# Antibody Fv edits against a Streptomyces Mutator family transposase

The target is a Mutator family transposase from Streptomyces.

Target sequence, possibly a single domain: MADKVREDDAIRGVVERLTSAFSATHSPADVEAAVAKTHASFMDRPVREFVPVLVERKARALLSESSG

Starting Fv, numbered sequentially along each chain: VH: QVQLVQSGAEVKKPGSSVKVSCKASGGISDNAFFGWVRQAPGQGLEWVGSVFPTYGVANYARKFQGRVTITADKSSNIAYMELTSLRFEDTAVYYCARSELRIDDETDYVYALGFRVWGQGTTVTVSS VL: QSALTQPPSASGSPGQSVTISCTGTYNNIGNRGGASWYQQHAGKVPKLMIFEVNKRPSGVPDRFSGSKSGNTASLTVSGLQAEDEADYYCSSYDLKRGTWVFGGGTKLTVL

This is the structural model for those sequences.
Amino acid sequence: MADKVREDDAIRGVVERLTSAFSATHSPADVEAAVAKTHASFMDRPVREFVPVLVERKARALLSESSG
Amino acid sequence: QVQLVQSGAEVKKPGSSVKVSCKASGGISDNAFFGWVRQAPGQGLEWVGSVFPTYGVANYARKFQGRVTITADKSSNIAYMELTSLRFEDTAVYYCARSELRIDDETDYVYALGFRVWGQGTTVTVSS
Amino acid sequence: QSALTQPPSASGSPGQSVTISCTGTYNNIGNRGGASWYQQHAGKVPKLMIFEVNKRPSGVPDRFSGSKSGNTASLTVSGLQAEDEADYYCSSYDLKRGTWVFGGGTKLTVL
Repeated sequence: MADKVREDDAIRGVVERLTSAFSATHSPADVEAAVAKTHASFMDRPVREFVPVLVERKARALLSESSG
Repeated sequence: QVQLVQSGAEVKKPGSSVKVSCKASGGISDNAFFGWVRQAPGQGLEWVGSVFPTYGVANYARKFQGRVTITADKSSNIAYMELTSLRFEDTAVYYCARSELRIDDETDYVYALGFRVWGQGTTVTVSS
Repeated sequence: QSALTQPPSASGSPGQSVTISCTGTYNNIGNRGGASWYQQHAGKVPKLMIFEVNKRPSGVPDRFSGSKSGNTASLTVSGLQAEDEADYYCSSYDLKRGTWVFGGGTKLTVL
């Protein structure tokens, strides 16, 4: 099963990548909030190993919608 | 053209540890997923665990939890499997294999595309 | 004890069709991802033949086909050839276990 510490590290990596990708349109705080909201939406998913990739894809979509 | 090249055969004593490497030629894509599968002599394929290099998350078959650590270094394109407290029944060929994920963004359903690329296998023999 | 049940052996003559079954549960074979199938010749590494129930990777001949009904997946090998003699393993991602699971394998003999 996936490790909670490794999941939290993965989510921090998502924040770092999206902060870089959206630096022209969003503050780091905006990115962190979008990632946190998205991460919370998967809290009930029983299989955790794919949560970080789903979070990154959903948060990216949110940030793209708000800039566009 | 992706190839997976594994480290060489190991002969180990019971109670020791082994760390097998798996180097991916051609780099590691963001959706790449590495699994470790073993096959004891005359037996079938058995799942050990996996790692998702982009995210650093790993997942282990329950049988191996507490004894296995699977990691990846995306910058060097190497995945690792370390198995500790070796037993005679851990004697097997250990394969690394690579898959990719397909995600349906409407439903958040994740499809693994199967393990398309396999390493040559690493024979681990546990003998006193 | 394999999580997925396969017959231990199957056989057919050149030119015939053979179907190998793989029975699991709703959490694995019965989910949307379905089954994958691997061919393994003696002394060789496994090769992916089918994924997502019925999809073939590039380079796999169309005489290999897959299907699913409920919690049972099937691999059909038509037009049997001598080189089809191998072990065949089904696999699926189990949503309850959170892991990949394999069948015990089927030894296919071409008579």

All effects on binding described here come from computed structures and predicted outcomes, not from experiments.

## VH A112→P

With VH A112→P, the modelled interface improves, and the variant becomes the baseline. The CDR-H3 alanine has no stable contact with the target, whereas proline rests against target F50. Its rigid, nonpolar ring plausibly suits that aromatic side chain. Nearby, contact with target L54 passes from VH I103 and V110 to VH D108.

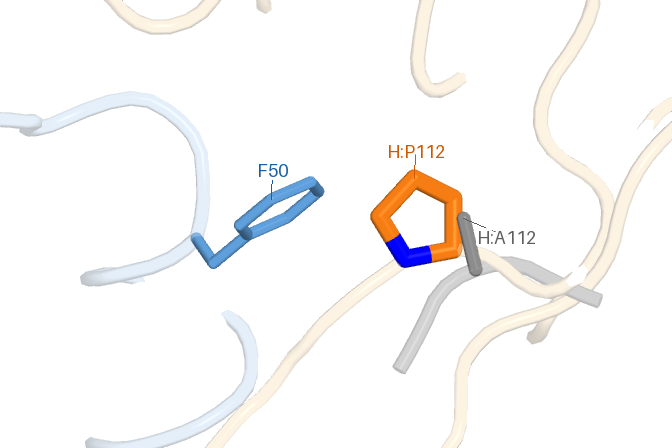
VH A112→P beside target F50, with the old side chain gray, the new one orange and the target blue. Each close-up shows one of several predicted models, with close polar atoms joined by dashes; the description keeps to bonds found in a majority of the models.

## VH A58→V

The modelled interface deteriorates with VH A58→V, so the edit is dropped. In CDR-H2, alanine only grazes target R6, while valine packs against it. VH I103 meanwhile loses target V53, which may outweigh the added contact.

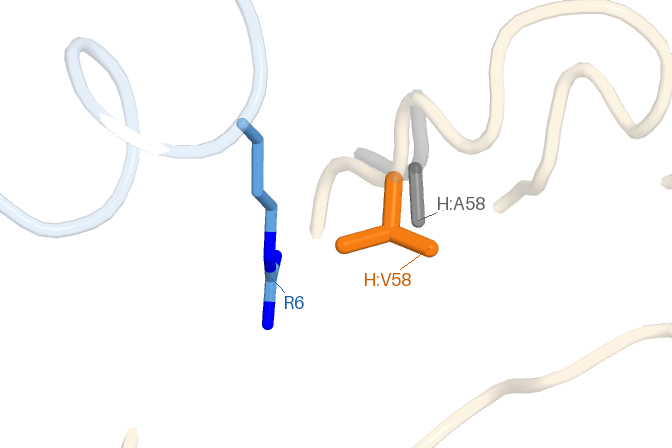
VH A58→V next to target R6.

## VH N31→D and VH F52→L

Combining VH N31→D and VH F52→L improves the modelled interface, and both join the baseline. In CDR-H2, leucine keeps the phenylalanine's contact with target F50 but trades target V53 for E49. VH L101 picks up target V53, and VH V110 regains target L54. Neither residue at VH 31, in CDR-H1, touches the target steadily here, and the gain cannot be assigned to either edit.

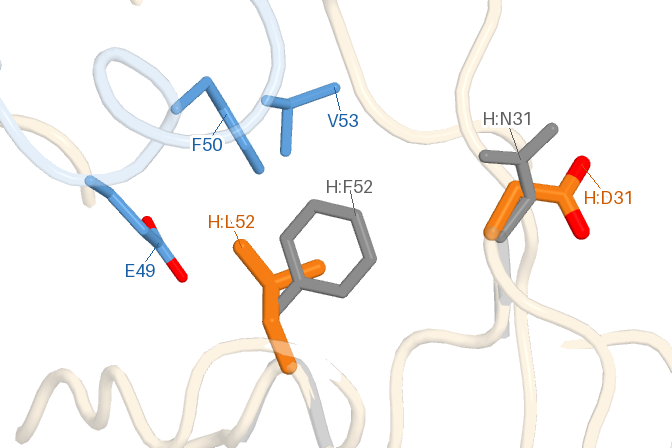
VH F52→L and VH N31→D with target E49, F50 and V53.

## VH L52→F and VL R97→V

VH L52→F with VL R97→V leaves the modelled interface about the same, and the baseline stands. Phenylalanine swaps target E49 back for V53 while holding F50. In CDR-L3, arginine and valine both merely brush target V47, suggesting that little depends on this side chain.

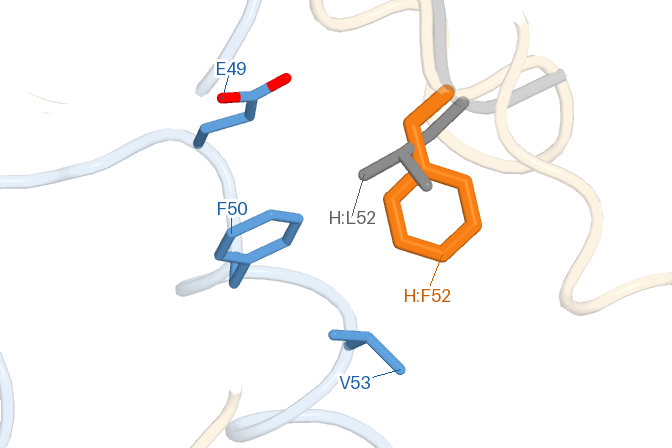
VH L52→F among target E49, F50 and V53.

## VH L101→P and VH D108→Y

The modelled interface improves when VH L101→P accompanies VH D108→Y, and both CDR-H3 edits are carried forward. Proline retains target F50 and releases V53, which VH D31 and L52 now contact. Tyrosine gives up the aspartate's salt bridge to target K58, but keeps the packing against target F42, L54 and K58 and the backbone hydrogen bond to target R45. A large ring may cover this largely nonpolar patch better, although the pair does not separate the two effects.

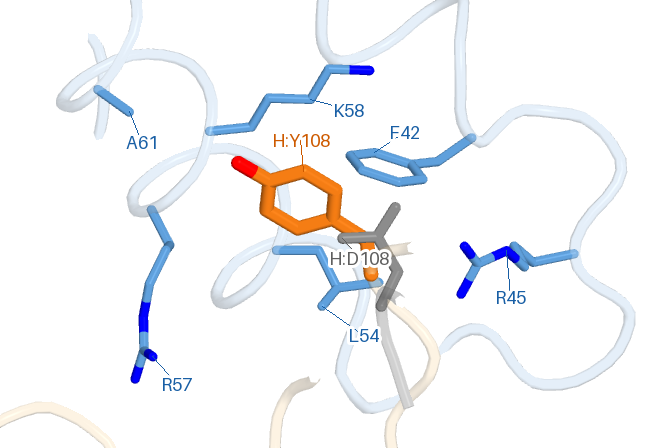
VH D108→Y with target F42, R45, L54 and K58.

## VH Y108→D and VH Y109→E

After VH Y108→D and VH Y109→E, the modelled interface deteriorates, and neither is kept. Aspartate restores the salt bridge to target K58, but both it and VH I103 lack contact with target L54. VH 109 only skims target R45 before and after. Lost nonpolar packing is a plausible cause, though the extra acid may also contribute.

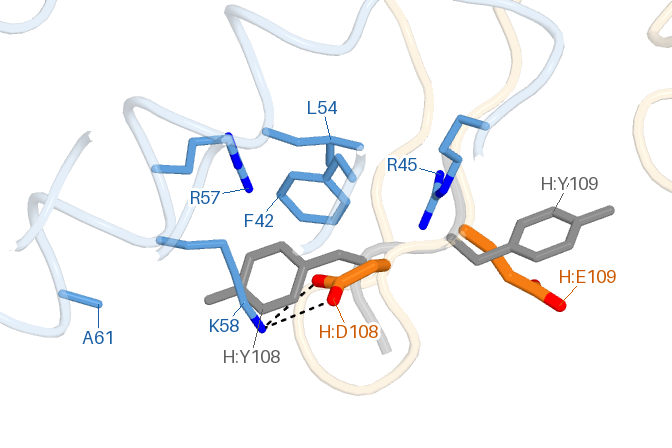
VH Y108→D and VH Y109→E near target F42, R45, L54 and K58.

## VH T54→S and VH Y108→D

The variant carrying VH T54→S and VH Y108→D shows a deterioration in the modelled interface and is set aside. In CDR-H2, threonine and serine alike make only glancing contact with target R17. Aspartate again exchanges packing on target L54 for the K58 salt bridge, and VH T107 loses its backbone hydrogen bond to target R45. These changes point to VH 108 without isolating it.

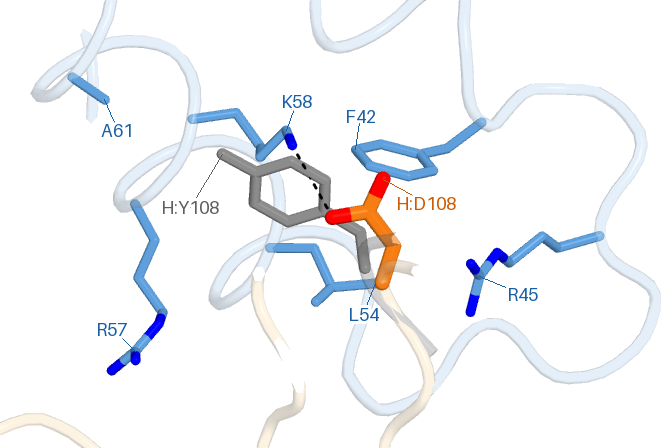
VH Y108→D facing target F42, R45, L54 and K58.

## VH L52→F

On its own, VH L52→F leaves the modelled interface essentially unchanged, so leucine stays. Phenylalanine contacts target F50 and V53 but not E49, and VH I103 replaces VH D31 against target V53. Either hydrophobic residue appears to serve. This hints that VH N31→D mattered in the earlier pair, although the baseline has since changed.

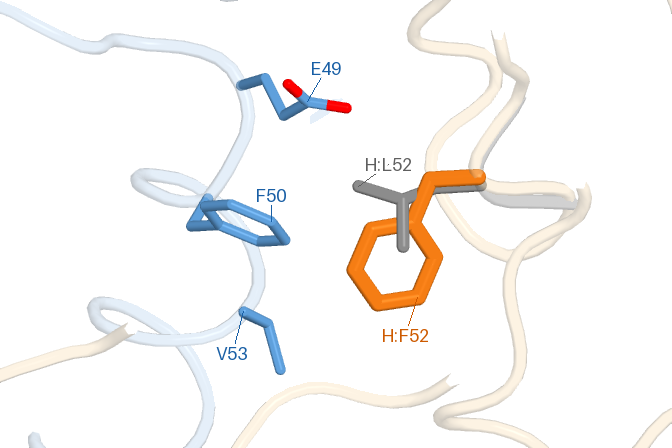
VH L52→F alongside target E49, F50 and V53.

## VH S50→G and VL Y93→L

The modelled interface deteriorates sharply with VH S50→G and VL Y93→L, and the baseline is retained. The CDR-H2 serine and CDR-L3 tyrosine each hydrogen-bond to target E49, and neither replacement has a hydroxyl to do so. Leucine keeps target V47 but also loses the tyrosine's contact with target F50. Depriving a carboxylate of its partners is probably costly, though each edit's share is unknown.

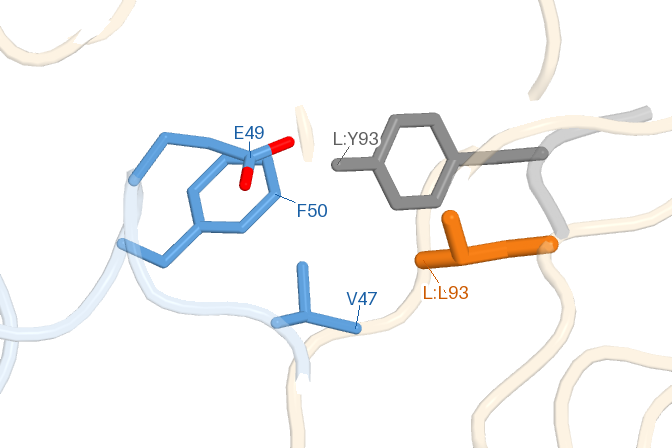
VL Y93→L with target V47, E49 and F50.

## VH Y108→D and VL L95→Y

Pairing VH Y108→D with VL L95→Y brings a large deterioration in the modelled interface, and both are discarded. Aspartate again bridges to target K58 and loses L54. In CDR-L3, leucine grazes target P46 and V47, and tyrosine only V47. Elsewhere, VH D31 and L52 lose target V53, and VH D31 loses a salt bridge to target R57. This wider loosening may explain the size of the drop, which the edited positions' own contacts do not.

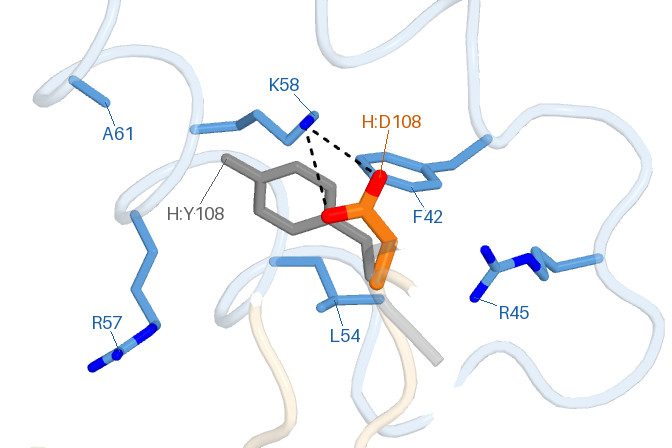
VH Y108→D beside target F42, R45, L54 and K58.

## VH Y55→V and VH Y108→E

With VH Y55→V and VH Y108→E, the modelled interface deteriorates severely, and the variant is rejected. The prediction cannot place this Fv reliably, so its contacts are unknown. In the baseline, VH Y55 of CDR-H2 lies against target A10, V14, P52 and V53 and hydrogen-bonds to target E56. Valine lacks the hydroxyl and is presumably too short to span that surface, but the ring at VH 108 is removed too.

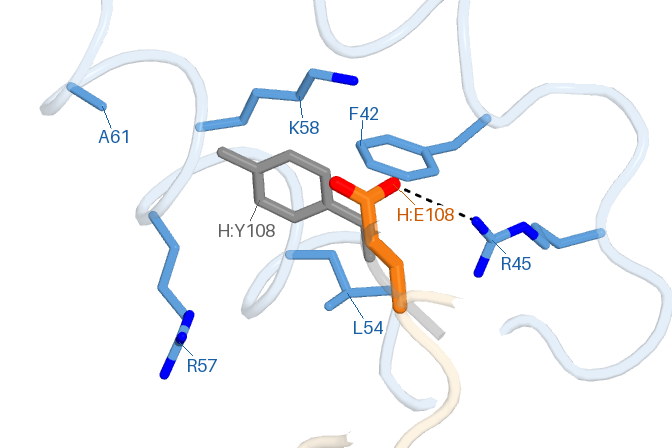
VH Y108→E with target F42, R45, L54 and K58.

## VH Y108→E

VH Y108→E alone makes the modelled interface deteriorate, so tyrosine remains. Glutamate keeps the contacts with target F42, R45 and K58 and adds a salt bridge to the lysine. However, both it and VH I103 lose target L54, and VH D31 loses target V53 and R57. This variant isolates the position and suggests, in line with the aspartate variants, that aromatic packing is worth more here than charge pairing.

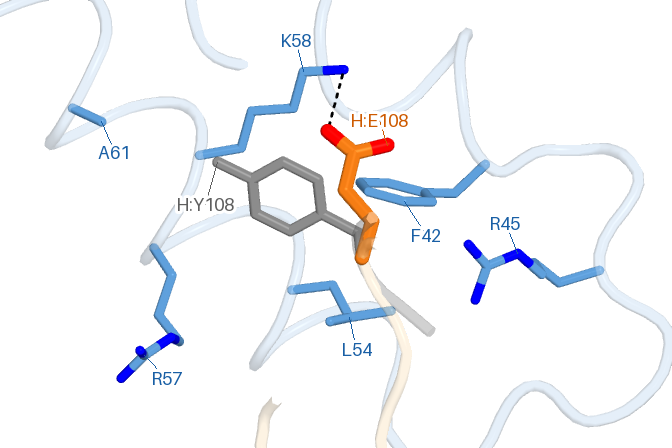
VH Y108→E near target F42, R45, L54 and K58.

## VL K96→N

The modelled interface holds steady under VL K96→N, which is not adopted. Both residues sit in CDR-L3 at the fringe of target P46 and V47, so the positive charge seems dispensable.

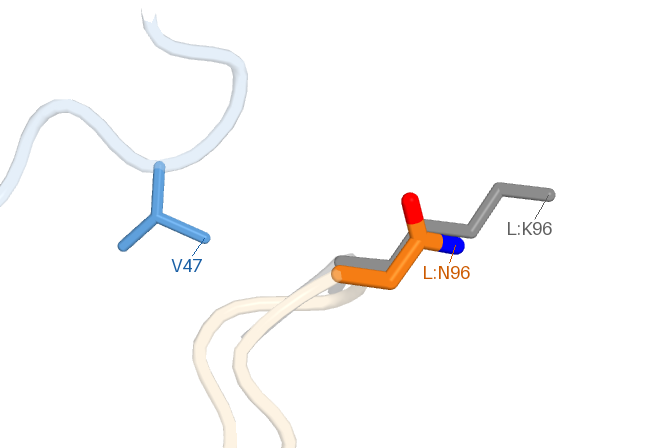
VL K96→N next to target V47.

## VL R97→S

VL R97→S makes no appreciable difference to the modelled interface, and the baseline keeps arginine. Serine, like arginine and valine at this CDR-L3 position, scarcely reaches target V47, consistent with a tolerant, peripheral site.

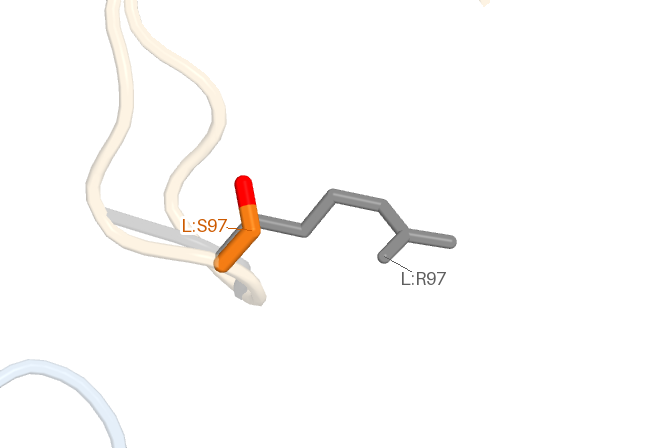
VL R97→S, with no target residue near enough to be drawn.

## VH D105→E

Following VH D105→E, the modelled interface is much as before, and aspartate is retained. Both acids form a salt bridge from CDR-H3 to target R57. The longer glutamate also packs against that arginine, as does VH Y108, without evident benefit.

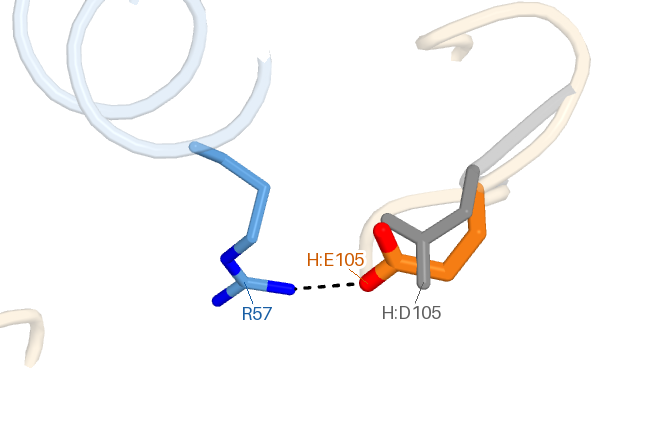
VH D105→E beside target R57.

## VH N59→I and VH I103→N

The modelled interface deteriorates greatly with VH N59→I and VH I103→N, and neither is carried forward. No reliable binding arrangement emerges, so only the old contacts can be read. VH N59 in CDR-H2 hydrogen-bonds to target E49, and VH I103 in CDR-H3 packs against target L54 and R57. The edits remove a hydrogen-bond donor beside an acid and put an amide at a hydrophobic contact, and either mismatch could be responsible.

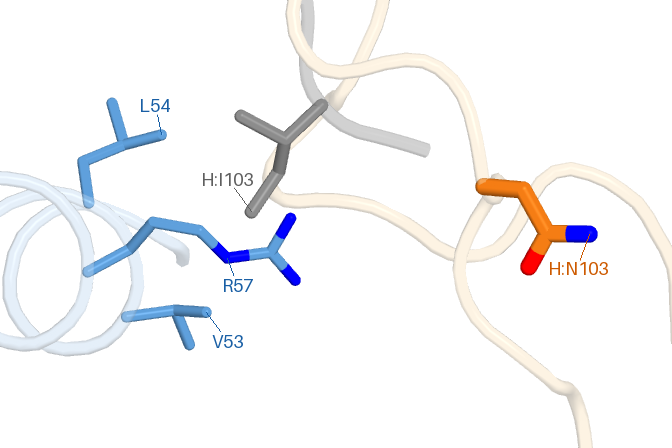
VH I103→N, overlaid on the baseline's pose, with target V53, L54 and R57.

## The resulting design and the target's preferences

The best design carries VH N31→D, F52→L, L101→P, D108→Y and A112→P, with VL unchanged. Its interface is predicted with confidence and is greatly improved over the starting model.

Final Fv: VH: QVQLVQSGAEVKKPGSSVKVSCKASGGISDDAFFGWVRQAPGQGLEWVGSVLPTYGVANYARKFQGRVTITADKSSNIAYMELTSLRFEDTAVYYCARSEPRIDDETYYVYPLGFRVWGQGTTVTVSS VL: QSALTQPPSASGSPGQSVTISCTGTYNNIGNRGGASWYQQHAGKVPKLMIFEVNKRPSGVPDRFSGSKSGNTASLTVSGLQAEDEADYYCSSYDLKRGTWVFGGGTKLTVL

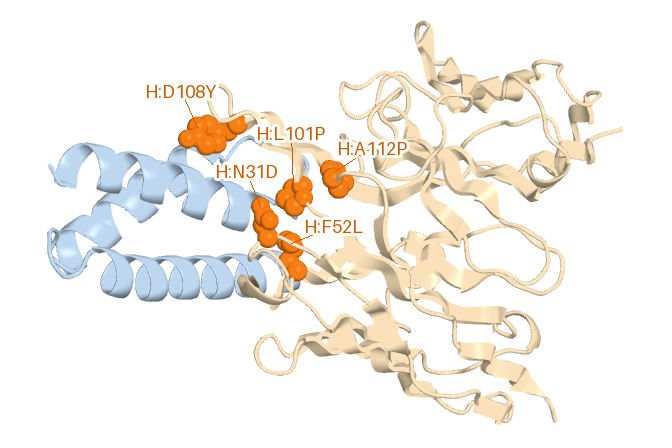
The final complex, with the target pale blue, the binder pale orange and side chains that differ from the start as orange spheres.

The predictions favor nonpolar cover over target F50, V53 and L54. That means proline at VH 112, leucine or phenylalanine at VH 52, and hydrophobic support from VH F33, P101, I103 and V110. They favor tyrosine at VH 108, against target F42, L54 and K58, and probably also at VH 55, against target A10, V14, P52 and V53.

Among polar contacts, the preferred models keep hydrogen-bond donors for target E49 at VH S50, VH N59 and VL Y93, although the evidence comes from paired edits. They also meet target R57 with acids at VH 31 and VH 105, the latter accepting aspartate or glutamate. VL 96 and 97 tolerate the substitutions tried.

The predictions argue against an acid at VH 108 despite its salt bridge, against valine at VH 58 despite its added contact, and against combinations that strip target E49 of its partners or shrink VH Y55.